# Mutating a minibinder against a Spirosoma OmpA family protein

The target is an OmpA family protein from Spirosoma.

Target sequence: MFTPISLYFPLNEANYINTGETKKFFKEASGYLRKHKNRKLLVTGYTDNAGPSDVNQRLSRERANSVKQKLRKSGIRTDQITVVAKGEKDPKYSNDTREGRKANRRVSVVVQ

Starting binder sequence: GLLPPTARFVRKFRERLGGTDVISYEFEVRLSSGSTDLAWAVDDEPLSRDAIEAFAALIARISERDERARQ

A model of the two together, with the target as the first chain:
């Protein structure tokens, strides 16, 4: 079973923080999707609530697309990847704490 | 068509994200908790039926999660 992951981003950046967990994720995702050609990944971009909404919407699109390009470089086909972005809307974590804002600066990857 | 009635198309635009050309589709999604926005970014090529179906399934799943969180 493929487990969903979040990739995290420094403030105002569209390149994720690379860790052992992210390296393992890309390797496992490639193997899984080659075996399961009818499965797709849903890639969702988010920001915290700092700054204008239109800037945040674009940043979330850049983040999600950056992860998509990494998935493609790992050998995953474009037709197996859906990219969406929510900017700062519909946050999963509180924007009232520093820890919550860091957690909202993310891309979520799940199997559809 | 395939999109649920809770999703209202707002606009479509071409942009460049991290050196790649994409077409972005913005939607307003009505949830029991209120309206939210989301963008769907696809490569600059004709939309496939599979891509539209994957996005519609996403919208349905968001609506289901929102309703469970309210109950």
């Amino acid at each position: 079973m493929f487990t969903p992951i979040s990739l995290y981003f420094p403030l105002n950046e569209a390149n994720y923080i690379n860790t052992g967990e992210t390296k393992k994720f890309f390797k496992e995702a490639s193997g899984y999707l080659r075996k399961h050609k009818n499965r797709k990944l849903l890639v969702t971009g988010y920001t915290d609530n700092a700054g204008p909404s239109d800037v945040n919407q674009r940043l979330s699109r850049e983040r999600a697309n950056s992860v998509k390009q990494k998935l493609r470089k790992s050998g995953i086909r474009t037709d197996q990847i859906t990219v969406v972005a929510k900017g700062e809307k519909d946050p999963k974590y509180s924007n009232d704490t520093r820890e919550g804002r860091k957690a909202n600066r993310r891309v979520s990857v799940v199997v559809q | 068509g395939l999109l649920p009635p809770t999703a209202r198309f707002v606009r479509k635009f071409r942009e460049r994200l991290g050196g790649t050309d994409v077409i972005s589709y913005e939607f307003e999604v009505r949830l029991s908790s209120g309206s939210t926005d989301l963008a769907w970014a696809v490569d600059d090529e004709p939309l496939s039926r599979d891509a539209i179906e994957a996005f519609a399934a996403l919208i349905a799943r968001i609506s289901e999660r929102d309703e469970r969180a309210r109950q």

All structures and binding effects described here are computed predictions, not measurements.

## Design 1: Ser35Arg and Asp37Ser

Under the Ser35Arg and Asp37Ser variant, interaction with the target is predicted to be strongly disfavoured. In the starting design, our first reference, binder Asp37 forms a salt bridge with target Lys89, while its neighbour Ser35 makes no lasting contact. Removing an acid and adding a base near that lysine may be costly, but the variant has no reliable pose in which to check.

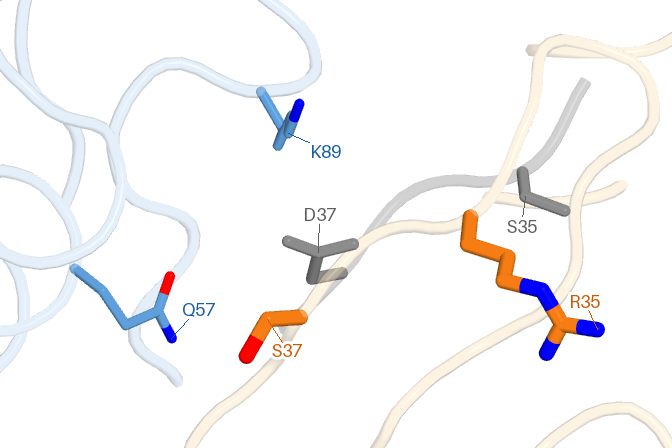
Asp37Ser and Ser35Arg near target Gln57 and Lys89, with old side chains gray, new ones orange and target residues blue. In every panel, a dashed line is a polar contact in that particular model; the discussion ignores those that don't recur across predictions.

## Design 2: Glu15Asp, Ala41Ser and Ile62Phe

This variant shows much poorer predicted binding. In the reference, binder Glu15, on the first strand, forms salt bridges with target Arg58 and Arg61. Binder Ala41 pairs backbones with target Val83, and binder Ile62 grazes target Lys86. Aspartate shortens the acid's reach and phenylalanine adds bulk, but with no dependable pose the cause stays open.

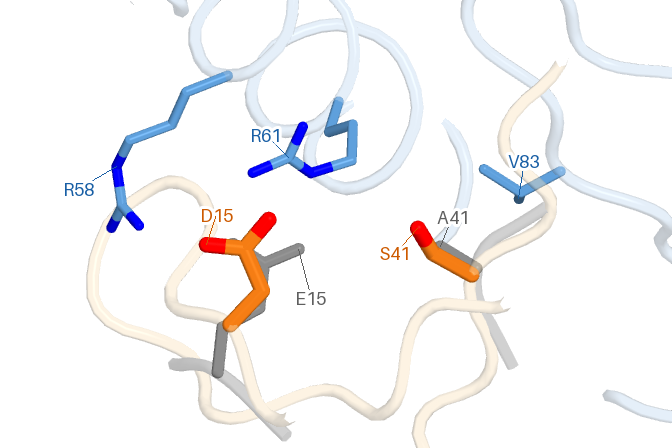
Glu15Asp and Ala41Ser overlaid on the earlier pose, with target Arg58, Arg61 and Val83.

## Design 3: Leu38Glu and Phe55Arg

For Leu38Glu with Phe55Arg, the model expects binding to rise sharply. Binder Leu38, on the third strand, lay against target Val84 and Lys86; the glutamate instead hydrogen-bonds to target Gln57. On the binder's helix, Phe55 rested on target Val84, whereas the arginine rests on target Thr82.

The whole pose shifts. Binder Leu17 gains contact with target Arg58, and binder Ala39 loses its backbone pairing with target Ala85. Binder Asp37 now bridges to target Lys86, though close to the like-charged target Asp90. The long polar side chains may suit this new seating, but neither can be credited alone. This design becomes the reference, and both mutations carry forward.

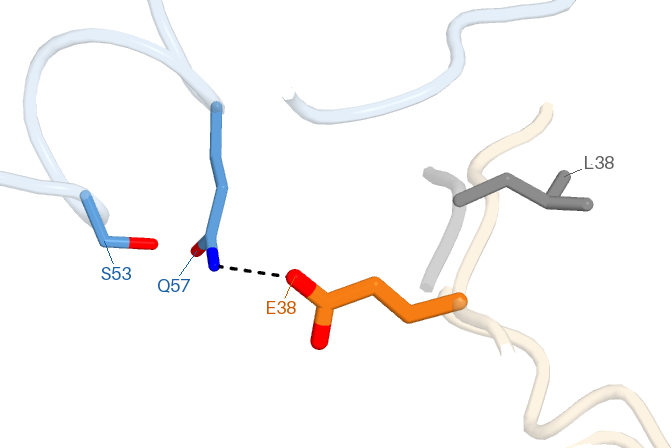
Leu38Glu near target Ser53 and Gln57, with the old binder overlaid on the new pose.

## Design 4: Arg16Ser and Leu17Tyr

With Arg16Ser and Leu17Tyr, interaction is predicted to be heavily disfavoured. Binder residue 16 keeps its hydrogen bond to target Arg58, which needs only its backbone. Binder Tyr17 lies against target Arg58, Arg61, Glu62 and Asn65, as leucine did, but loses the backbone hydrogen bond to Asn65. The larger ring may seat this strand less well on the target's helix.

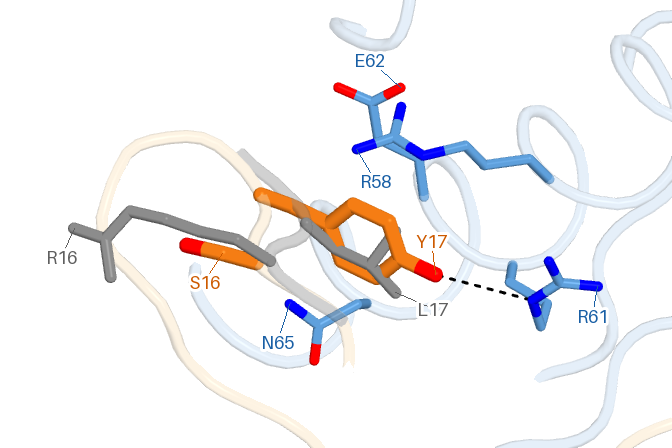
Leu17Tyr and Arg16Ser beside target Arg58, Arg61, Glu62 and Asn65.

## Design 5: Glu38Lys, Val42Phe and Asp66Lys

This variant shows far weaker predicted binding. Binder Lys38 gives up the glutamate's hydrogen bond to target Gln57. Binder Phe42 still touches target Arg61 and Val83 and reaches Ala64 and Asn65, but loses valine's backbone pairing with Val83. Binder Lys66 abandons the aspartate's hydrogen bond to target Tyr46 for the backbone of target Lys89 and Asp90. The new contacts apparently cannot make up for the broken ones.

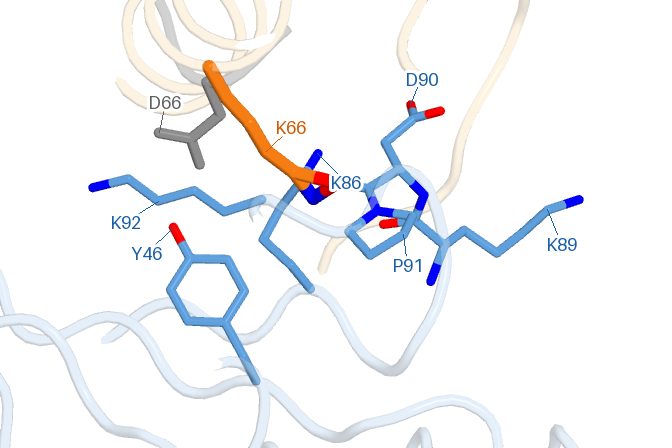
Asp66Lys among target Tyr46, Lys86, Lys89, Asp90, Pro91 and Lys92.

## Design 6: Glu15Arg and Arg65Ala

For Glu15Arg with Arg65Ala, the model expects binding to fall steeply, and it cannot place the binder with confidence. Binder Arg65 only brushed target Tyr46, whereas binder Glu15 paired with target Arg58 and Arg61. Putting a positive charge beside those arginines is the likelier problem.

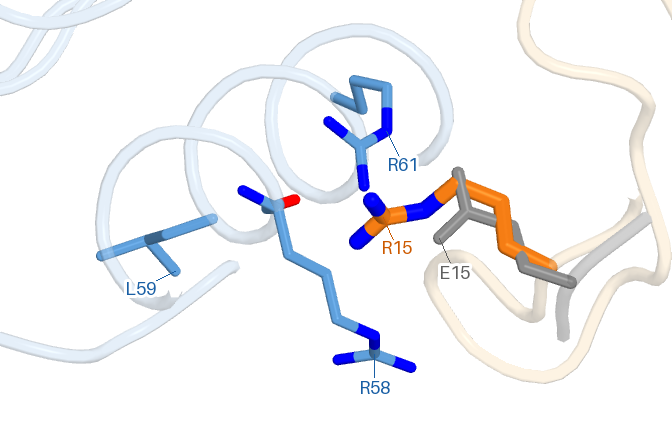
Glu15Arg overlaid on the earlier pose, near target Arg58, Leu59 and Arg61.

## Design 7: Leu17Arg, Ala39Ser and Ile62Thr

Under these mutations, interaction is predicted to be strongly disfavoured, and no trustworthy pose emerges. Binder Leu17 nestled among target Arg58, Arg61, Glu62 and Asn65, and binder Ile62 covered target Leu42 and Val84. Binder Ala39 was only lightly engaged. Making both nonpolar contacts polar plausibly costs packing, and arginine may also repel the target's arginines.

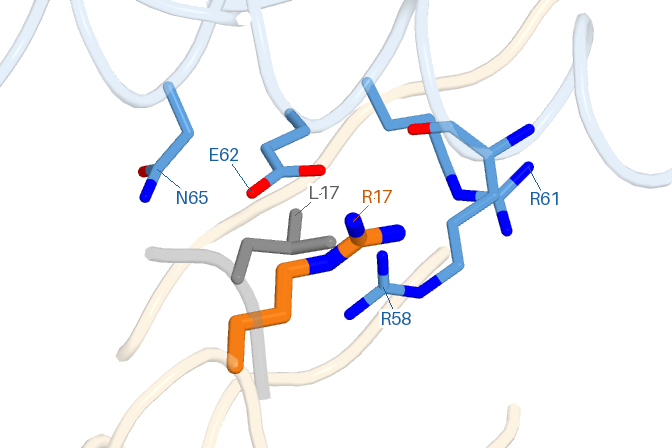
Leu17Arg overlaid on the earlier pose, with target Arg58, Arg61, Glu62 and Asn65.

## Design 8: Glu15Asp, Arg16Trp and Ile59Met

This variant shows much poorer predicted binding. Binder residues 15 and 16 both engaged target Arg58, and binder Ile59 sat on target Val84. The shorter acid, bulky tryptophan or flexible methionine could each disturb the fit, and the pose is too uncertain to say which.

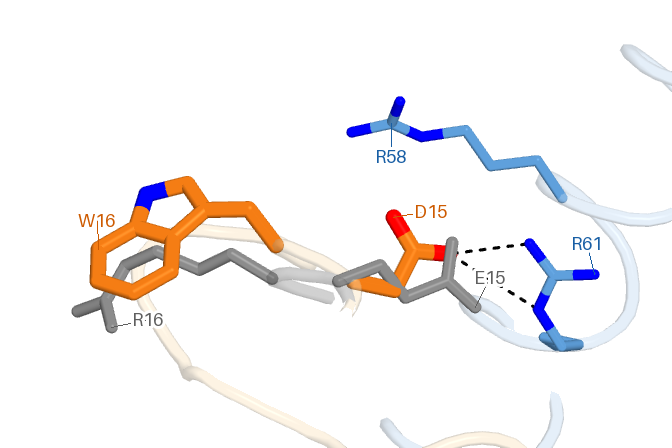
Glu15Asp and Arg16Trp near target Arg58 and Arg61.

## Design 9: Asp37Ser, Ala54Glu and Glu67Tyr

For this combination, the model expects binding to rise. Binder Asp37 formed a salt bridge with target Lys86, but both it and binder Glu67 sat near the negative target Asp90. Now binder Ser37 hydrogen-bonds to Asp90 and leans on target Lys89, while binder Tyr67 just grazes Asp90. Binder residue 54 makes no stable contact before or after.

Elsewhere, binder Ala69 and Arg70 gain contact with target Lys92 and Ser94 respectively, although Arg70 loses its salt bridge to target Asp90 and binder Glu38 its bond to target Gln57. Relief of charge repulsion is a reasonable explanation for the net gain. Asp37Ser also appears in Design 1, with a different partner mutation and reference, so its value may depend on context. This design becomes the reference, and all three mutations carry forward.

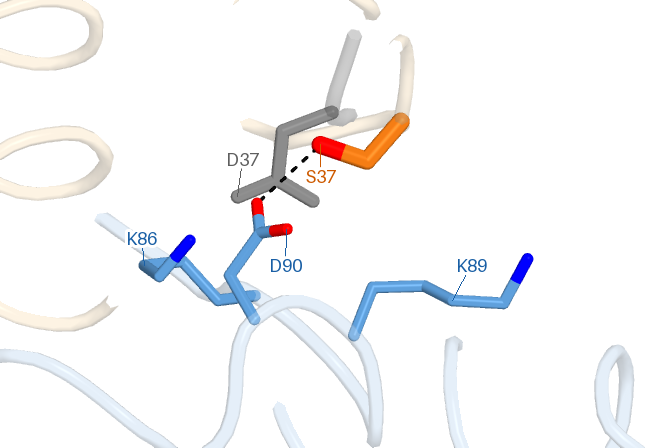
Asp37Ser beside target Lys86, Lys89 and Asp90.

## Design 10: Leu17Lys, Gly18Trp and Ala69Pro

Here, interaction is predicted to be heavily disfavoured, with no settled pose. Lysine puts a charge where binder Leu17 met the target's helix. Tryptophan may crowd the binder loop where Gly18 skimmed target Glu62, and proline may distort the binder helix where Ala69 touched target Lys92. Any of these could contribute.

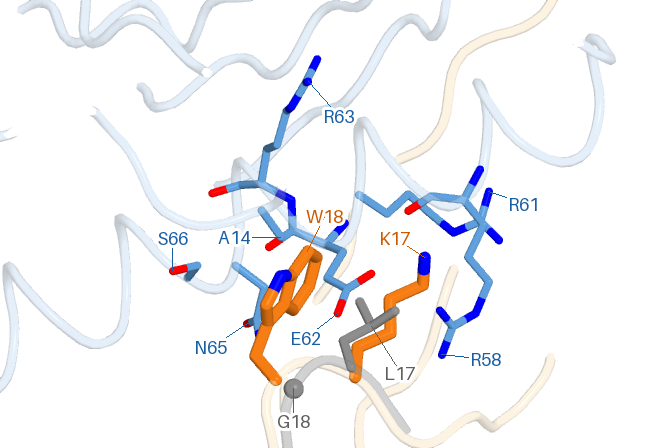
Leu17Lys and Gly18Trp overlaid on the earlier pose, near target Arg58, Arg61, Glu62 and Asn65.

## Design 11: Glu15Phe, Trp40Phe and Arg70Gln

This variant shows far weaker predicted binding. Binder Phe15 touches target Arg61 but cannot form the glutamate's salt bridges, and binder residues 16 and 17 lose their backbone hydrogen bonds to the target. Binder Phe40 keeps the tryptophan's backbone pairing with target Ala85 but no longer packs against it. Binder Gln70 only skims the target loop from Lys92 to Ser94, where arginine rested. Loosening of the binder's first strand is a plausible main cause.

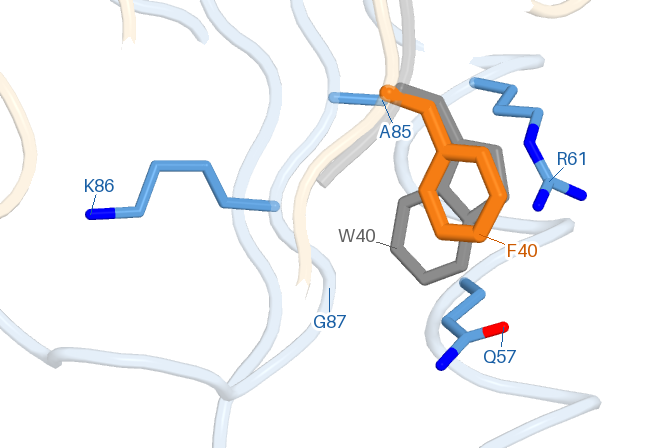
Trp40Phe among target Gln57, Arg61, Ala85, Lys86 and Gly87.

## Design 12: Glu15Asp and Asp66Lys

For Glu15Asp with Asp66Lys, the model expects binding to fall. Binder Asp15 retains the salt bridges to target Arg58 and Arg61, so the shorter acid can reach them. Binder Lys66 again leaves target Tyr46, now forming a salt bridge with target Asp90. Meanwhile, binder Ser37 loses its hydrogen bond to Asp90, and binder Ile62 slips off target Leu42. The lysine may gain its ion pair at the expense of neighbouring contacts.

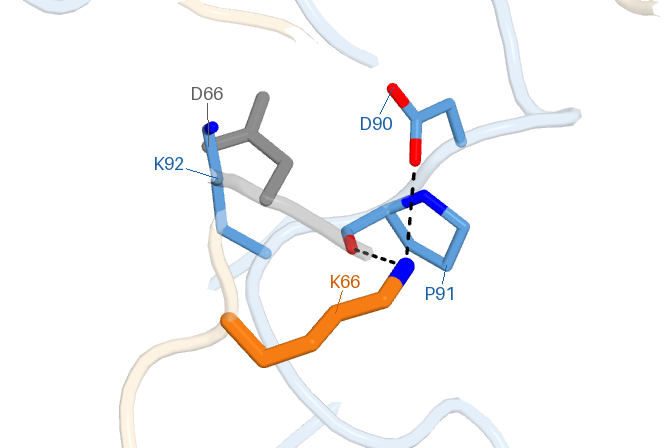
Asp66Lys near target Asp90, Pro91 and Lys92, with the old binder overlaid on the new pose.

## Design 13: Glu15Tyr, Gly18Arg and Ser37Asn

Under this variant, interaction is predicted to be strongly disfavoured. Binder Tyr15 lies against target Arg58 and Arg61 and hydrogen-bonds to the latter, but offers no negative charge. Binder Arg18 reaches target Ala14, and binder Leu17 loses its backbone bond to target Asn65. Since binder Asn37 reproduces the serine's contacts, suspicion falls on the other two mutations.

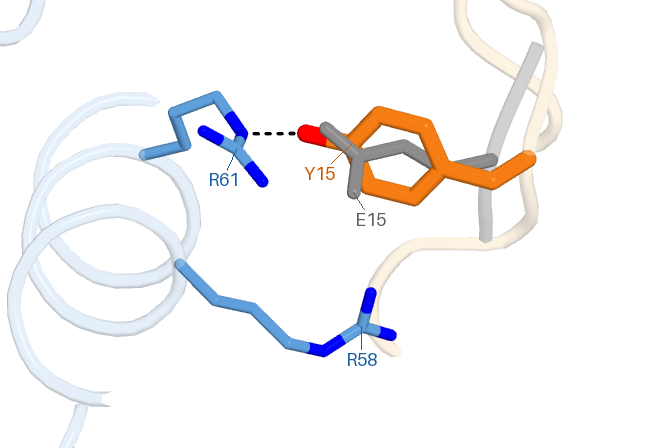
Glu15Tyr beside target Arg58 and Arg61.

## Design 14: Phe13Thr and Thr20Ser

This variant shows essentially unchanged predicted binding, and the reference stays. Binder Thr13 loses the phenylalanine's contact with target Arg61, while binder Ser20 brushes target Asn65 and Gln69 just as threonine did. Both positions appear peripheral.

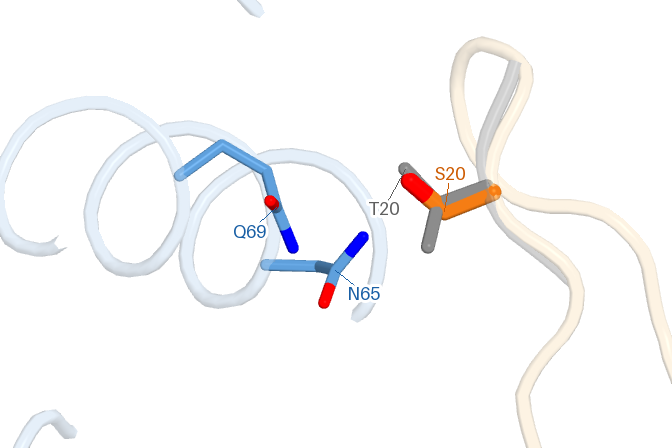
Thr20Ser near target Asn65 and Gln69.

## Design 15: Val22Gln and Trp40His

For Val22Gln with Trp40His, the model expects binding to hold, so neither is adopted. Binder His40 keeps the backbone pairing with target Ala85 and the contacts with target Gln57 and Arg61, adding a hydrogen bond to Gln57. Binder Gln22 meets target Asn65 more fully than valine did. Losses elsewhere, including the salt bridge from binder Asp44 to target Lys68, may offset these gains.

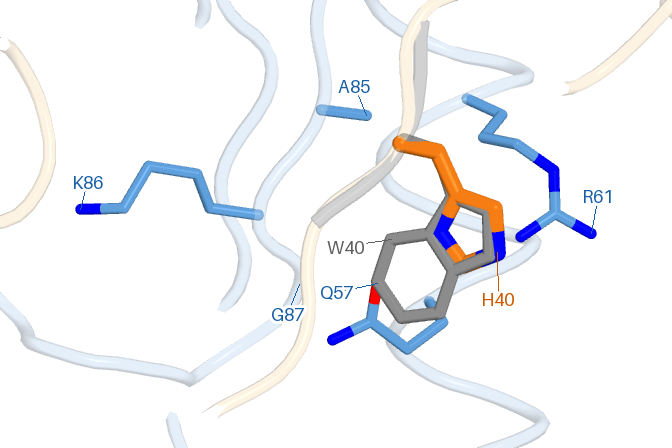
Trp40His among target Gln57, Arg61, Ala85, Lys86 and Gly87.

## Design 16: Lys12Arg, Ser63Val and Asp66Ile

With these mutations, interaction is predicted to be largely unaffected, and the reference stands. Binder residue 12 stays clear of the target. Binder Val63 and Ile66 give up hydrogen bonds to target Lys86 and Tyr46 respectively, but the isoleucine lies against both, and binder Ser37 and Glu38 pick up bonds to Lys86. Unlike lysine, isoleucine stays on Tyr46, suggesting that this contact matters more than the hydrogen bond.

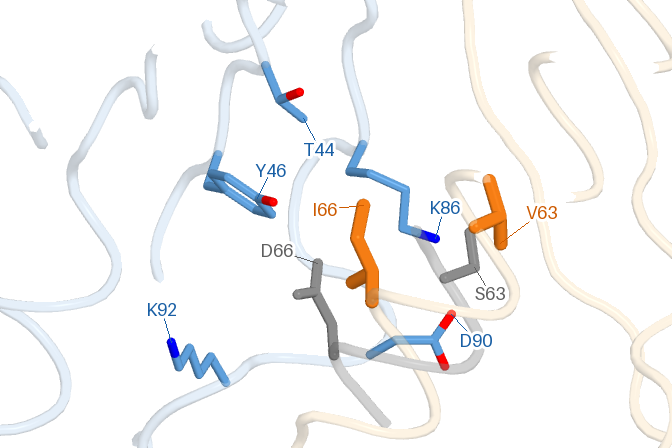
Asp66Ile and Ser63Val near target Thr44, Tyr46, Lys86, Asp90 and Lys92.

## Design 17: Leu17Glu, Ser24Gln and Val42Ala

This variant shows much poorer predicted binding and has no reliable pose. Binder Ser24 hardly met target Arg61, but binder Val42 lay against target Arg61 and Val83, and alanine offers less surface. Glutamate at binder position 17 might seem suited to the target's arginines, yet it would also face target Glu62. Leucine's nonpolar shape may matter more here than either charge.

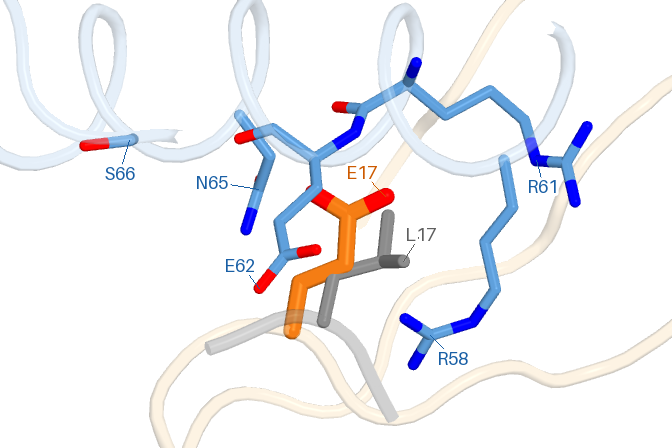
Leu17Glu overlaid on the earlier pose, with target Arg58, Arg61, Glu62, Asn65 and Ser66.

## Design 18: Ile59Ala and Arg70Leu

For Ile59Ala with Arg70Leu, the model expects binding to hold roughly steady, and the reference is kept. Binder Ala59 loses the isoleucine's contact with target Val84. Binder Leu70 rests on target Pro91 and Tyr93, where arginine spanned Lys92 to Ser94. New hydrogen bonds from binder Ser37 and Glu38 to target Lys86 may compensate.

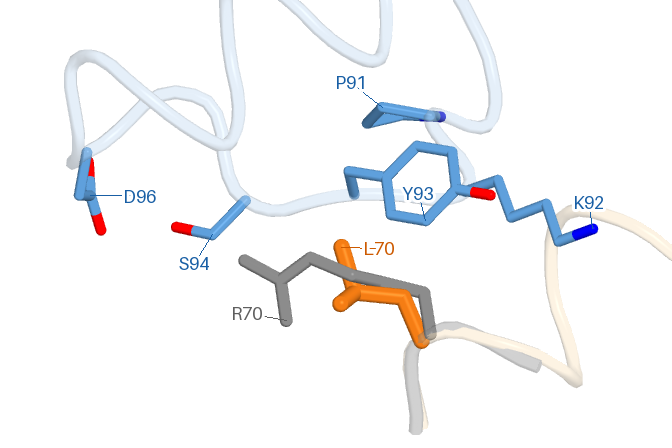
Arg70Leu beside target Pro91, Lys92, Tyr93, Ser94 and Asp96.

## What this target wants from a binder

The best overall is Design 9, which carries Asp37Ser, Leu38Glu, Ala54Glu, Phe55Arg and Glu67Tyr. It has a confidently modelled interface and is predicted to bind far better than the starting design.

Final binder sequence: GLLPPTARFVRKFRERLGGTDVISYEFEVRLSSGSTSEAWAVDDEPLSRDAIEERAALIARISERDYRARQ

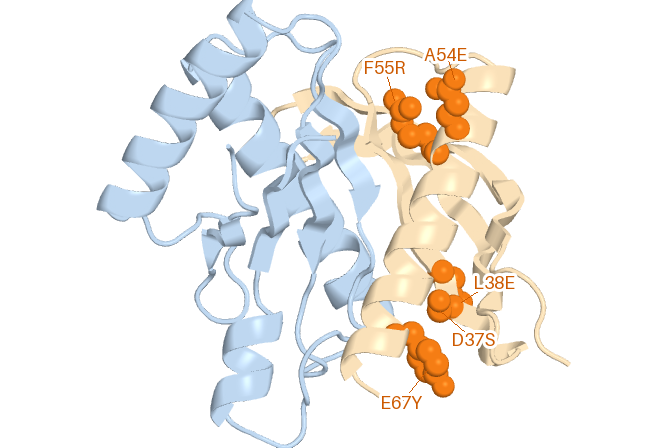
The final complex, with the target pale blue, the binder pale orange and side chains that differ from the start as orange spheres.

The predictions favour a binder that grips the target's helix with Glu15, paired with target Arg58 and Arg61, and with a medium-sized nonpolar Leu17. Every design altering either position fares worse, although always alongside other mutations. They also favour backbone pairing from binder positions 40 and 42 to target Ala85 and Val83, with tryptophan or histidine at 40 and valine at 42.

On the binder's helix, the preferred pattern keeps nonpolar Leu58 and Ile62 against target Leu42, and aspartate or isoleucine at 66 against target Tyr46. Binder Glu38 and Arg55 are favoured as a pair over leucine and phenylalanine. Near target Asp90, neutral residues at binder positions 37 and 67 appear preferable to acids. Binder positions 12, 13, 20, 22, 59, 63 and 70 seem more forgiving.

The predictions argue against removing or reversing the charge at binder position 15, placing a charged or bulky residue at 17, disrupting the strand pairing, or introducing lysine at 66.